User: A nanobody covers a mostly helical, acidic surface of RNA polymerase subunit sigma-70, with a tryptophan and a phenylalanine among the charges.

Target: MQALPLTPLDPLAAVAPEVGHLQRLLDVYGPLLTDHQREACRLRLDEDWSYTELAETFGCTRSGAYDLIRRAFTQLEHYEQRLGHAAELARRDAVEAGLRGRLSRLSAGRV

Starting binder: QVQLVESGGGLVQPGRSLRLSCAASGYIISLLTMAWYRQAPGKQRELVASITPDGSTDYADSVKGRFTISRDNGKNTVYLQMNSLKPEDTAVYYCNVASRRYWGQGTQVTVSS

How do they meet?

Expert: All structures and outcomes here come from computational prediction, not measurement. With each chain numbered sequentially, the binder's CDR1 loop, including positions 26 to 33, meets target Asp35, Glu39, Arg42, Trp49, Thr57 and Phe58. CDR3, including 97 to 102, meets the target between Glu47 and Thr57. Each round mutates the reference, the best binder so far.

User: Characterise the binding outcome of leucine 31 to isoleucine.

Expert: Impaired binding is predicted. Leu31 rests against target Asp35 and Glu39, whereas the variant cannot be placed reliably. Branching nearer the backbone may fit poorly here.

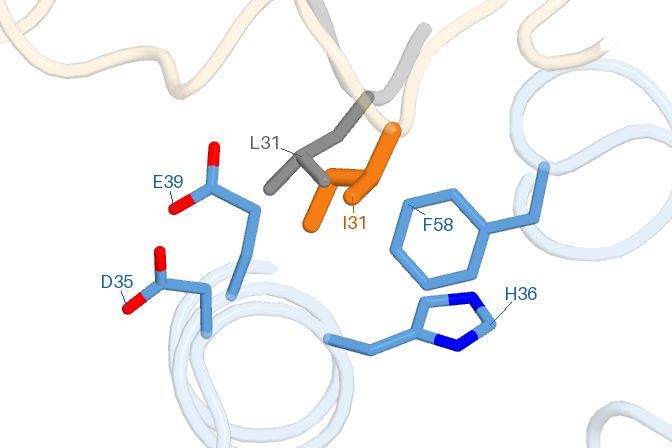
Leucine 31 to isoleucine, with the old side chain gray, the new one orange, and target residues, including Asp35 and Glu39, blue. The close-ups each come from a single predicted structure, whose polar contacts are dashed; some don't hold up in repeat predictions, and the text doesn't count them.

User: Classify leucine 31 to tyrosine with tyrosine 102 to methionine: enhancing, neutral or detrimental?

Expert: Detrimental to predicted affinity. The pair replaces Leu31 and removes Tyr102's hydrogen bond to target Glu47. No dependable pose emerges, and neither mutation can be blamed alone.

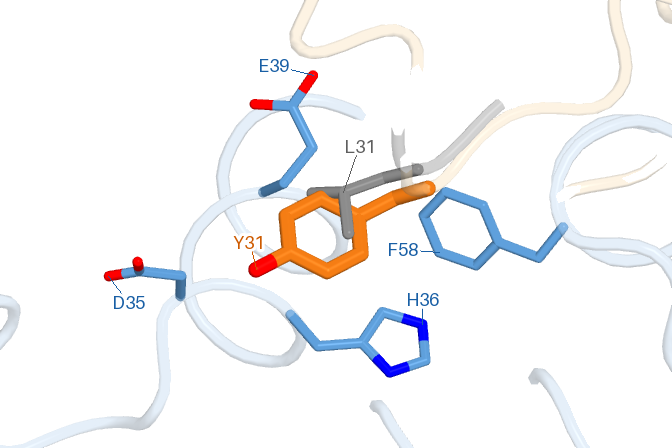
Leucine 31 to tyrosine, beside target Asp35, His36, Glu39 and Phe58.

User: Against the reference, does tyrosine 102 to phenylalanine improve binding?

Expert: No, predicted binding declines. Phenylalanine keeps the ring but lacks the hydroxyl, so losing the bond to target Glu47 is a plausible cause, though the variant's placement is uncertain.

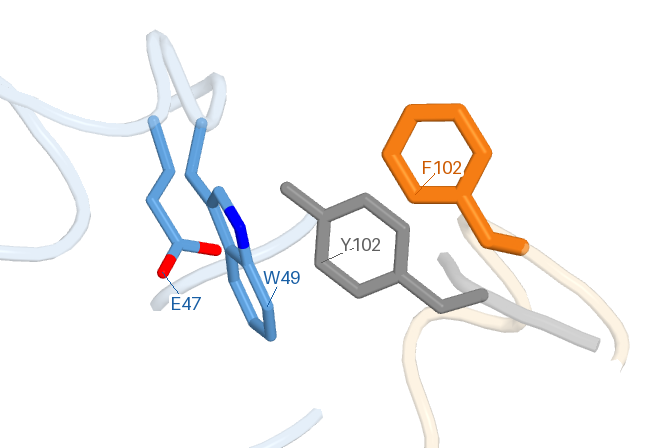
Tyrosine 102 to phenylalanine, near target Glu47 and Trp49.

User: Rate leucine 32 to alanine as a modification.

Expert: Most likely harmful, by prediction. Leu32 lies against target Thr57 and Phe58. The variant has no clear docking position, perhaps because a methyl group cannot cover that patch.

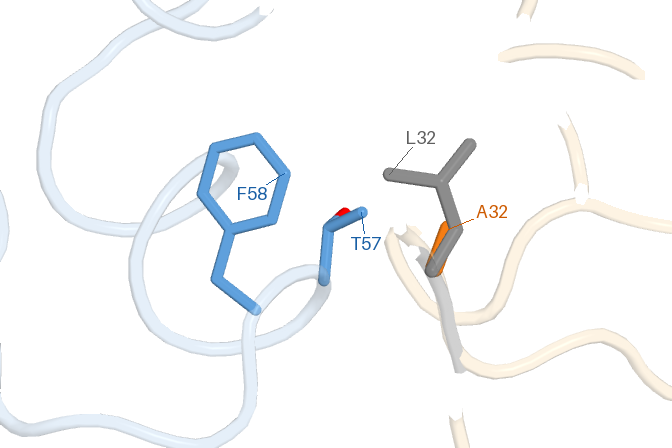
Leucine 32 to alanine, beside target Thr57 and Phe58.

User: Does leucine 32 to aspartate reduce binding?

Expert: Yes, it reduces modelled binding and leaves the pose unresolved. A short, negative side chain probably substitutes poorly for hydrophobic contact with target Thr57 and Phe58, especially on an acidic surface.

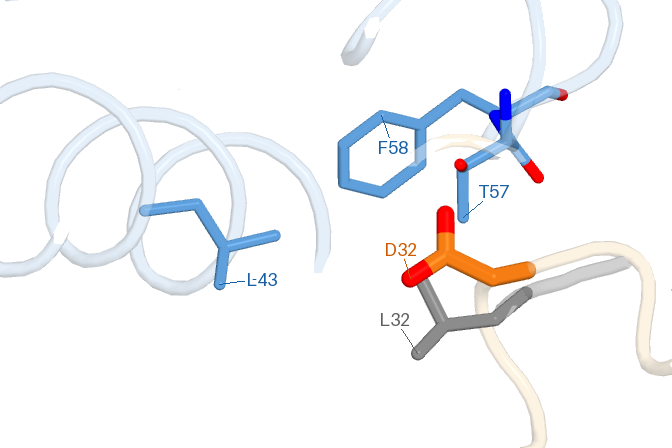
Leucine 32 to aspartate, overlaid on the earlier pose near target Leu43, Thr57 and Phe58.

User: Characterise tyrosine 27 to asparagine.

Expert: Computed binding is impaired. Tyr27 leans on target Trp49, an aromatic contact that small, polar asparagine is unlikely to replace. No trustworthy arrangement emerges.

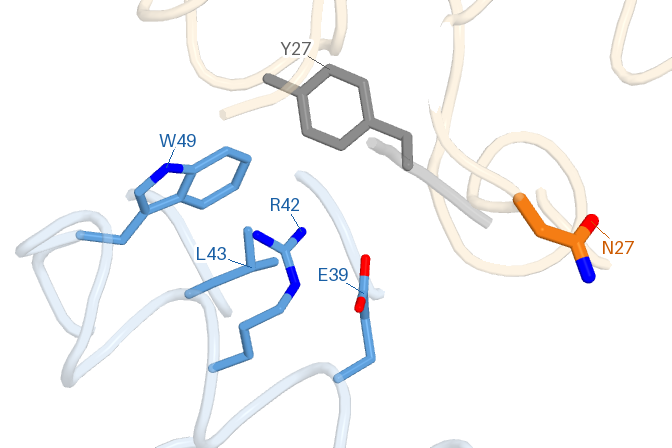
Tyrosine 27 to asparagine, overlaid on the earlier pose near target Leu43 and Trp49.

User: Classify the effect of serine 99 to glutamate.

Expert: Detrimental, as modelled. Ser99 fits against target Trp49 and Glu53, and its backbone hydrogen-bonds to Thr57. Glutamate may crowd this spot or repel Glu53, but there is no reliable pose to check.

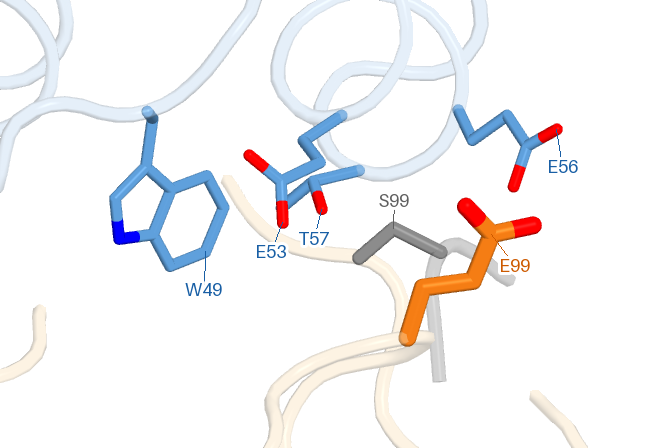
Serine 99 to glutamate, among target Trp49, Glu53, Glu56 and Thr57.

User: Does leucine 32 to methionine with tyrosine 102 to asparagine improve on the reference?

Expert: Yes, predicted binding improves, and both mutations carry forward. Met32 keeps the contacts with target Thr57 and Phe58 and also reaches Glu39, while binder Leu31 gains contact with target Phe58. Asn102 has no consistent partner, so the bond to target Glu47 is dispensable in this combination. Methionine's flexible reach may explain the gain, but it is not tested alone.

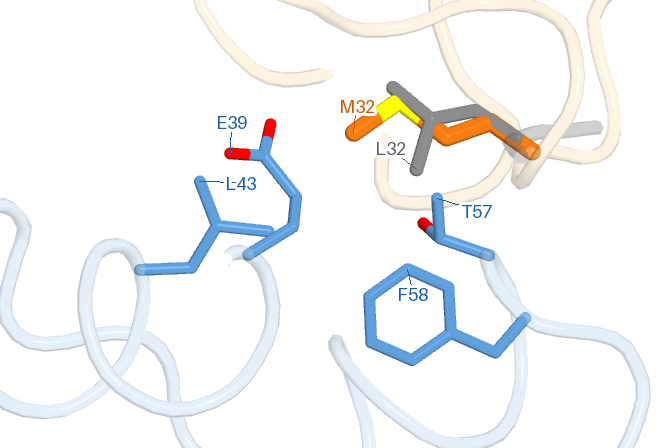
Leucine 32 to methionine, among target Glu39, Leu43, Thr57 and Phe58.

User: Rate tyrosine 27 to phenylalanine.

Expert: It is expected to harm binding. The ring leaves target Trp49 and only grazes Glu39 and Arg42. Binder Leu31 loses target His36, and binder Ser99 loses both its contact with target Trp49 and its backbone bond to Thr57. The hydroxyl may help orient the ring.

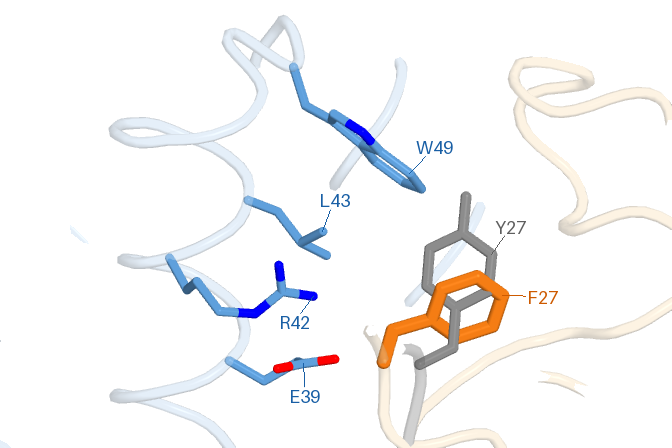
Tyrosine 27 to phenylalanine, near target Glu39, Arg42 and Trp49.

User: Does tyrosine 27 to tryptophan with leucine 31 to tyrosine reduce binding?

Expert: Yes, computed binding falls. Trp27 stays on target Trp49 and hydrogen-bonds to Glu47, and binder Ile28 gains a backbone bond to target Glu39. However, Tyr31 loses target Glu39, and binder Met32 loses target Phe58. The disrupted packing may outweigh the added bonds.

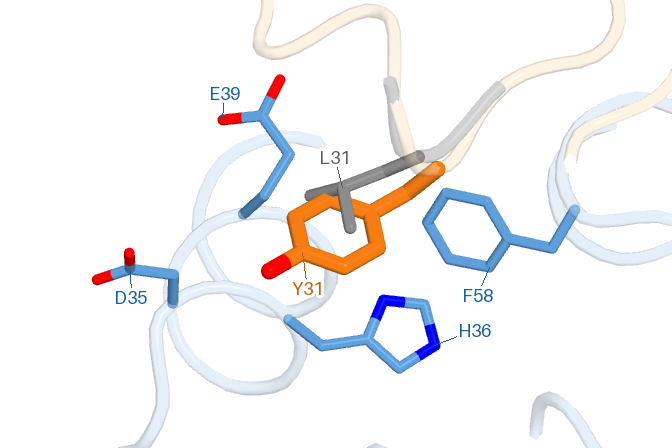
Leucine 31 to tyrosine, near target Asp35, His36, Glu39 and Phe58.

User: Characterise the outcome of threonine 33 to isoleucine.

Expert: Improved binding is predicted, so Ile33 joins the reference. It keeps the backbone-to-backbone bond with target Thr57 but trades threonine's side-chain bond and packing there for contact with Gly59. Glycine leaves exposed backbone that a larger nonpolar group may cover well. Elsewhere, binder Ile28 gains a backbone bond to target Glu39, while binder Ala98 and Ser99 lose target Glu56 and Trp49, respectively.

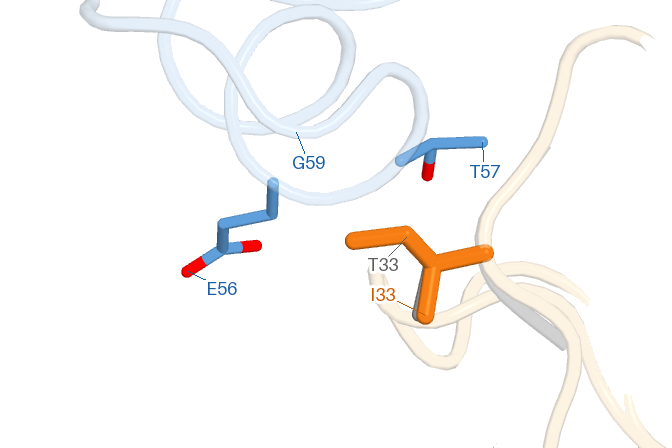
Threonine 33 to isoleucine, beside target Glu56, Thr57 and Gly59.

User: Classify glycine 26 to glutamate with methionine 32 to isoleucine.

Expert: Detrimental to modelled affinity. Glu26 retains the backbone bond to target Arg42, but Ile32 no longer reaches target Glu39. Binder Ile28 loses its bond to that glutamate, and binder Leu31 and Val97 lose target Phe58 and Thr57, respectively. Shorter reach or added negative charge could be responsible.

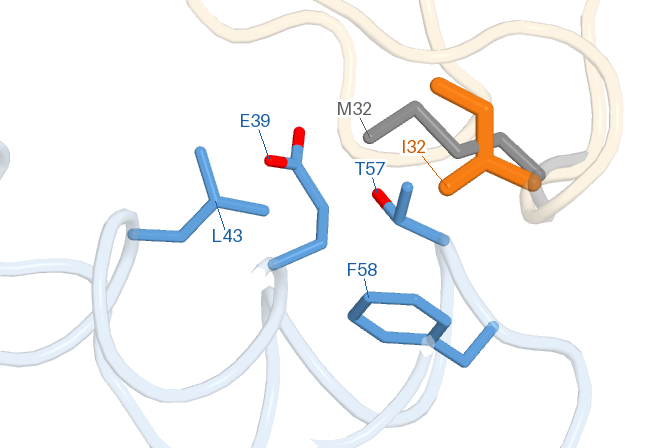
Methionine 32 to isoleucine, among target Glu39, Thr57 and Phe58.

User: Does the isoleucine 28 to asparagine version bind better than the reference?

Expert: No, predicted binding is about on a par, and Ile28 stays. Asparagine gives up packing against target Glu39 but keeps the backbone bond to it, suggesting that this side chain contributes little.

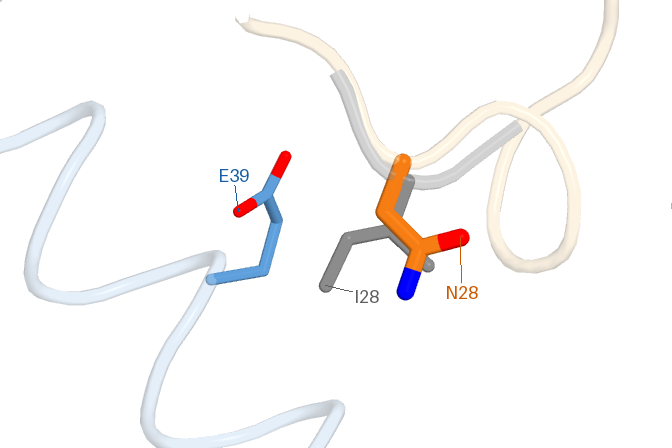
Isoleucine 28 to asparagine, beside target Glu39.

User: Rate glycine 26 to proline with arginine 101 to tryptophan.

Expert: Very harmful, according to the prediction, with no credible pose. Arg101 forms a salt bridge with target Glu53, lies against Trp49 and bonds to Glu47's backbone. Tryptophan removes that charge, while proline may distort the backbone that bonds to target Arg42. Their effects cannot be separated.

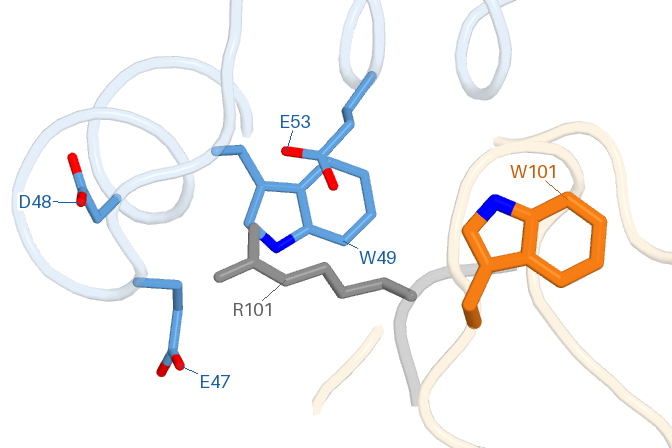
Arginine 101 to tryptophan, overlaid on the earlier pose near target Glu47, Trp49 and Glu53.

User: Does serine 99 to valine reduce binding?

Expert: Yes, predicted binding drops sharply. Valine touches target Trp49 as well as Glu53, but serine's backbone and side-chain hydrogen bonds to target Thr57 disappear. Added packing apparently cannot replace a small polar anchor.

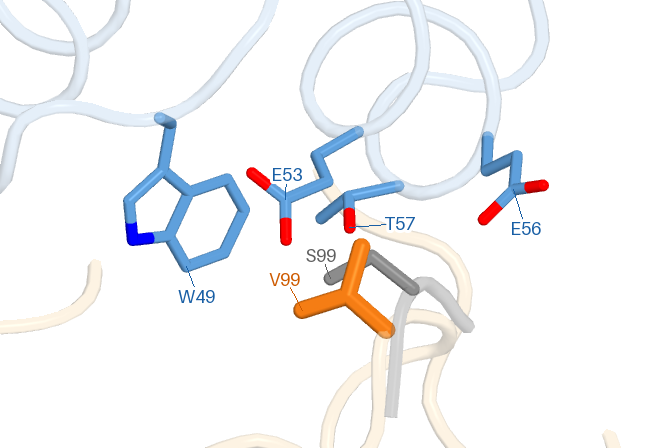
Serine 99 to valine, among target Trp49, Glu53 and Thr57.

User: Characterise methionine 32 to serine.

Expert: Modelled binding is severely impaired. Met32 spans target Glu39, Thr57 and Phe58, while the variant finds no convincing placement. As with alanine and aspartate, the side chain seems too short and insufficiently hydrophobic.

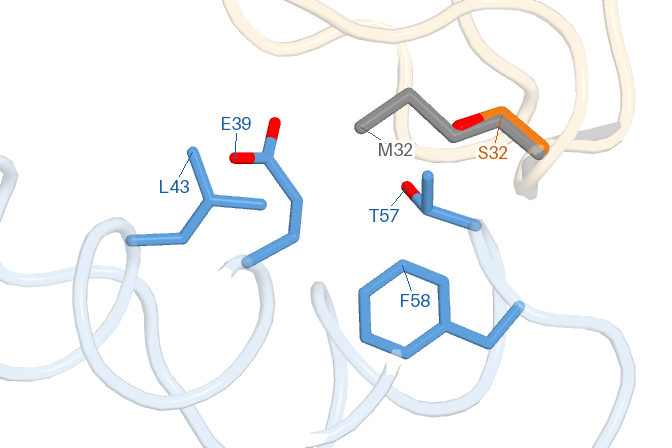
Methionine 32 to serine, near target Glu39, Thr57 and Phe58.

User: Classify glycine 26 to tyrosine with isoleucine 33 to tryptophan.

Expert: Detrimental to computed affinity. Both positions keep their backbone bonds, and Tyr26 adds packing and hydrogen bonds with target Arg42 and Glu47, but Trp33 loses target Gly59. Tryptophan may be too bulky there, though neither mutation is isolated.

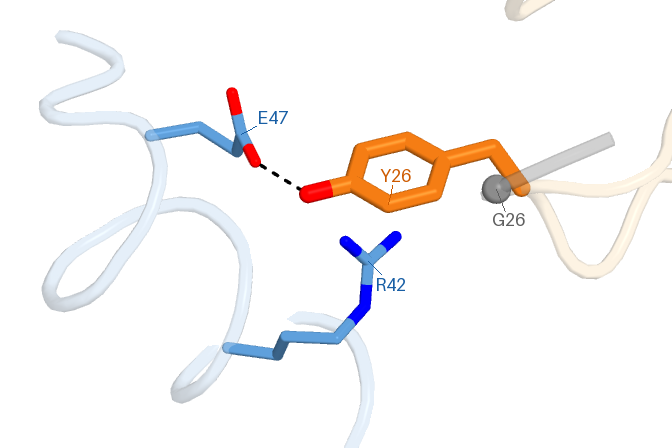
Glycine 26 to tyrosine, beside target Arg42 and Glu47.

User: Compared with the reference, does glycine 26 to lysine improve binding?

Expert: Yes, predicted binding improves, and Lys26 is kept. It makes the same backbone bond to target Arg42, so the contacts do not explain the gain. Longer-range attraction to the acidic surface is one possibility.

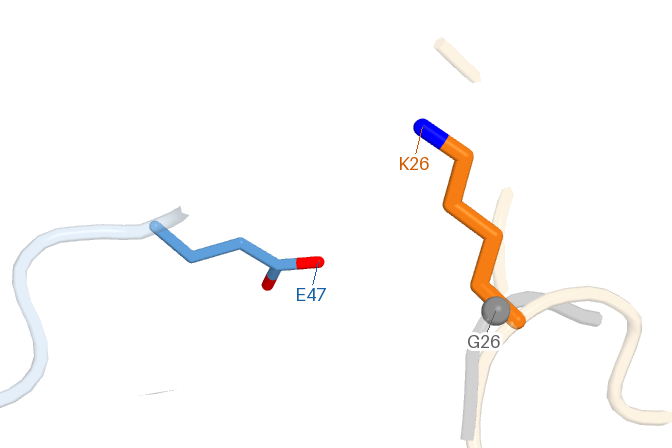
Glycine 26 to lysine, near target Glu47.

User: Rate leucine 31 to proline.

Expert: Most likely neutral for predicted binding, so Leu31 stays. Proline keeps target His36 and Phe58 but loses Asp35 and Glu39. Binder Ile28 picks up target Asp35, which may compensate.

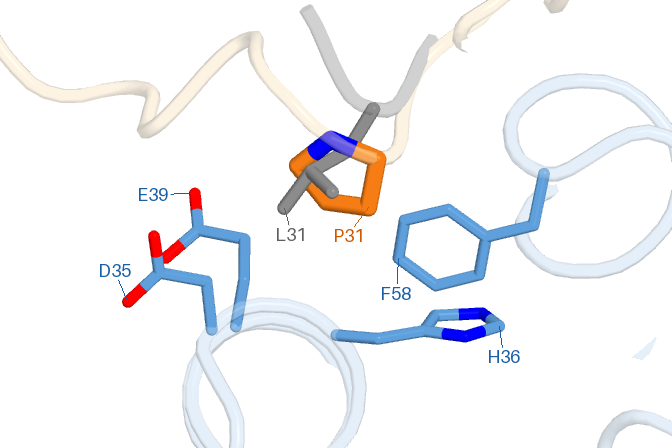
Leucine 31 to proline, beside target Asp35, His36, Glu39 and Phe58.

User: Which design is best overall?

Expert: The one combining glycine 26 to lysine, leucine 32 to methionine, threonine 33 to isoleucine and tyrosine 102 to asparagine. Its predicted binding is far better than the starting binder's, with moderate confidence in the interface.

Its sequence: QVQLVESGGGLVQPGRSLRLSCAASKYIISLMIMAWYRQAPGKQRELVASITPDGSTDYADSVKGRFTISRDNGKNTVYLQMNSLKPEDTAVYYCNVASRRNWGQGTQVTVSS

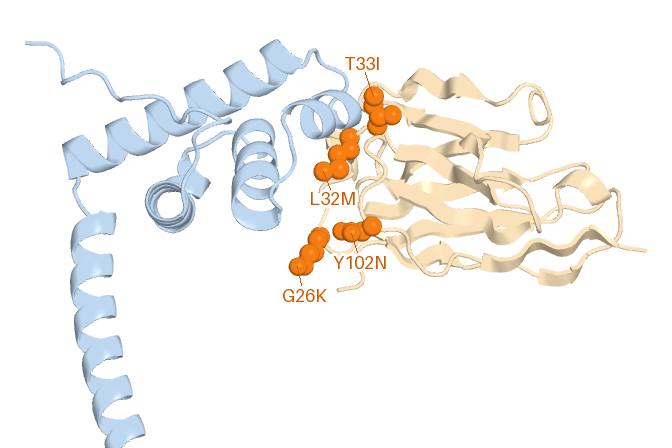
The final complex, with the target pale blue, the binder pale orange and side chains that differ from the start as orange spheres.

User: What does this target want from a binder?

Expert: In CDR1, the predictions favor tyrosine at 27 against target Leu43 and Trp49, a long hydrophobic side chain at 32 across target Glu39, Thr57 and Phe58, and isoleucine at 33 over target Gly59. Binder positions 26, 28 and 33 supply backbone hydrogen bonds, with lysine preferred at 26. Position 28 tolerates asparagine, and 31 accepts leucine or proline.

In CDR3, they favor a small, polar serine at 99 bonding to target Thr57. They also retain Val97 against target Trp49 and Thr57, and Arg101 paired with target Glu53, although neither binder residue is tested alone.

They disfavor short side chains at 32, asparagine or phenylalanine at 27, isoleucine at 31, valine or glutamate at 99, and phenylalanine at 102. Every pair that introduces a bulky aromatic also lowers predicted binding, even when it adds hydrogen bonds.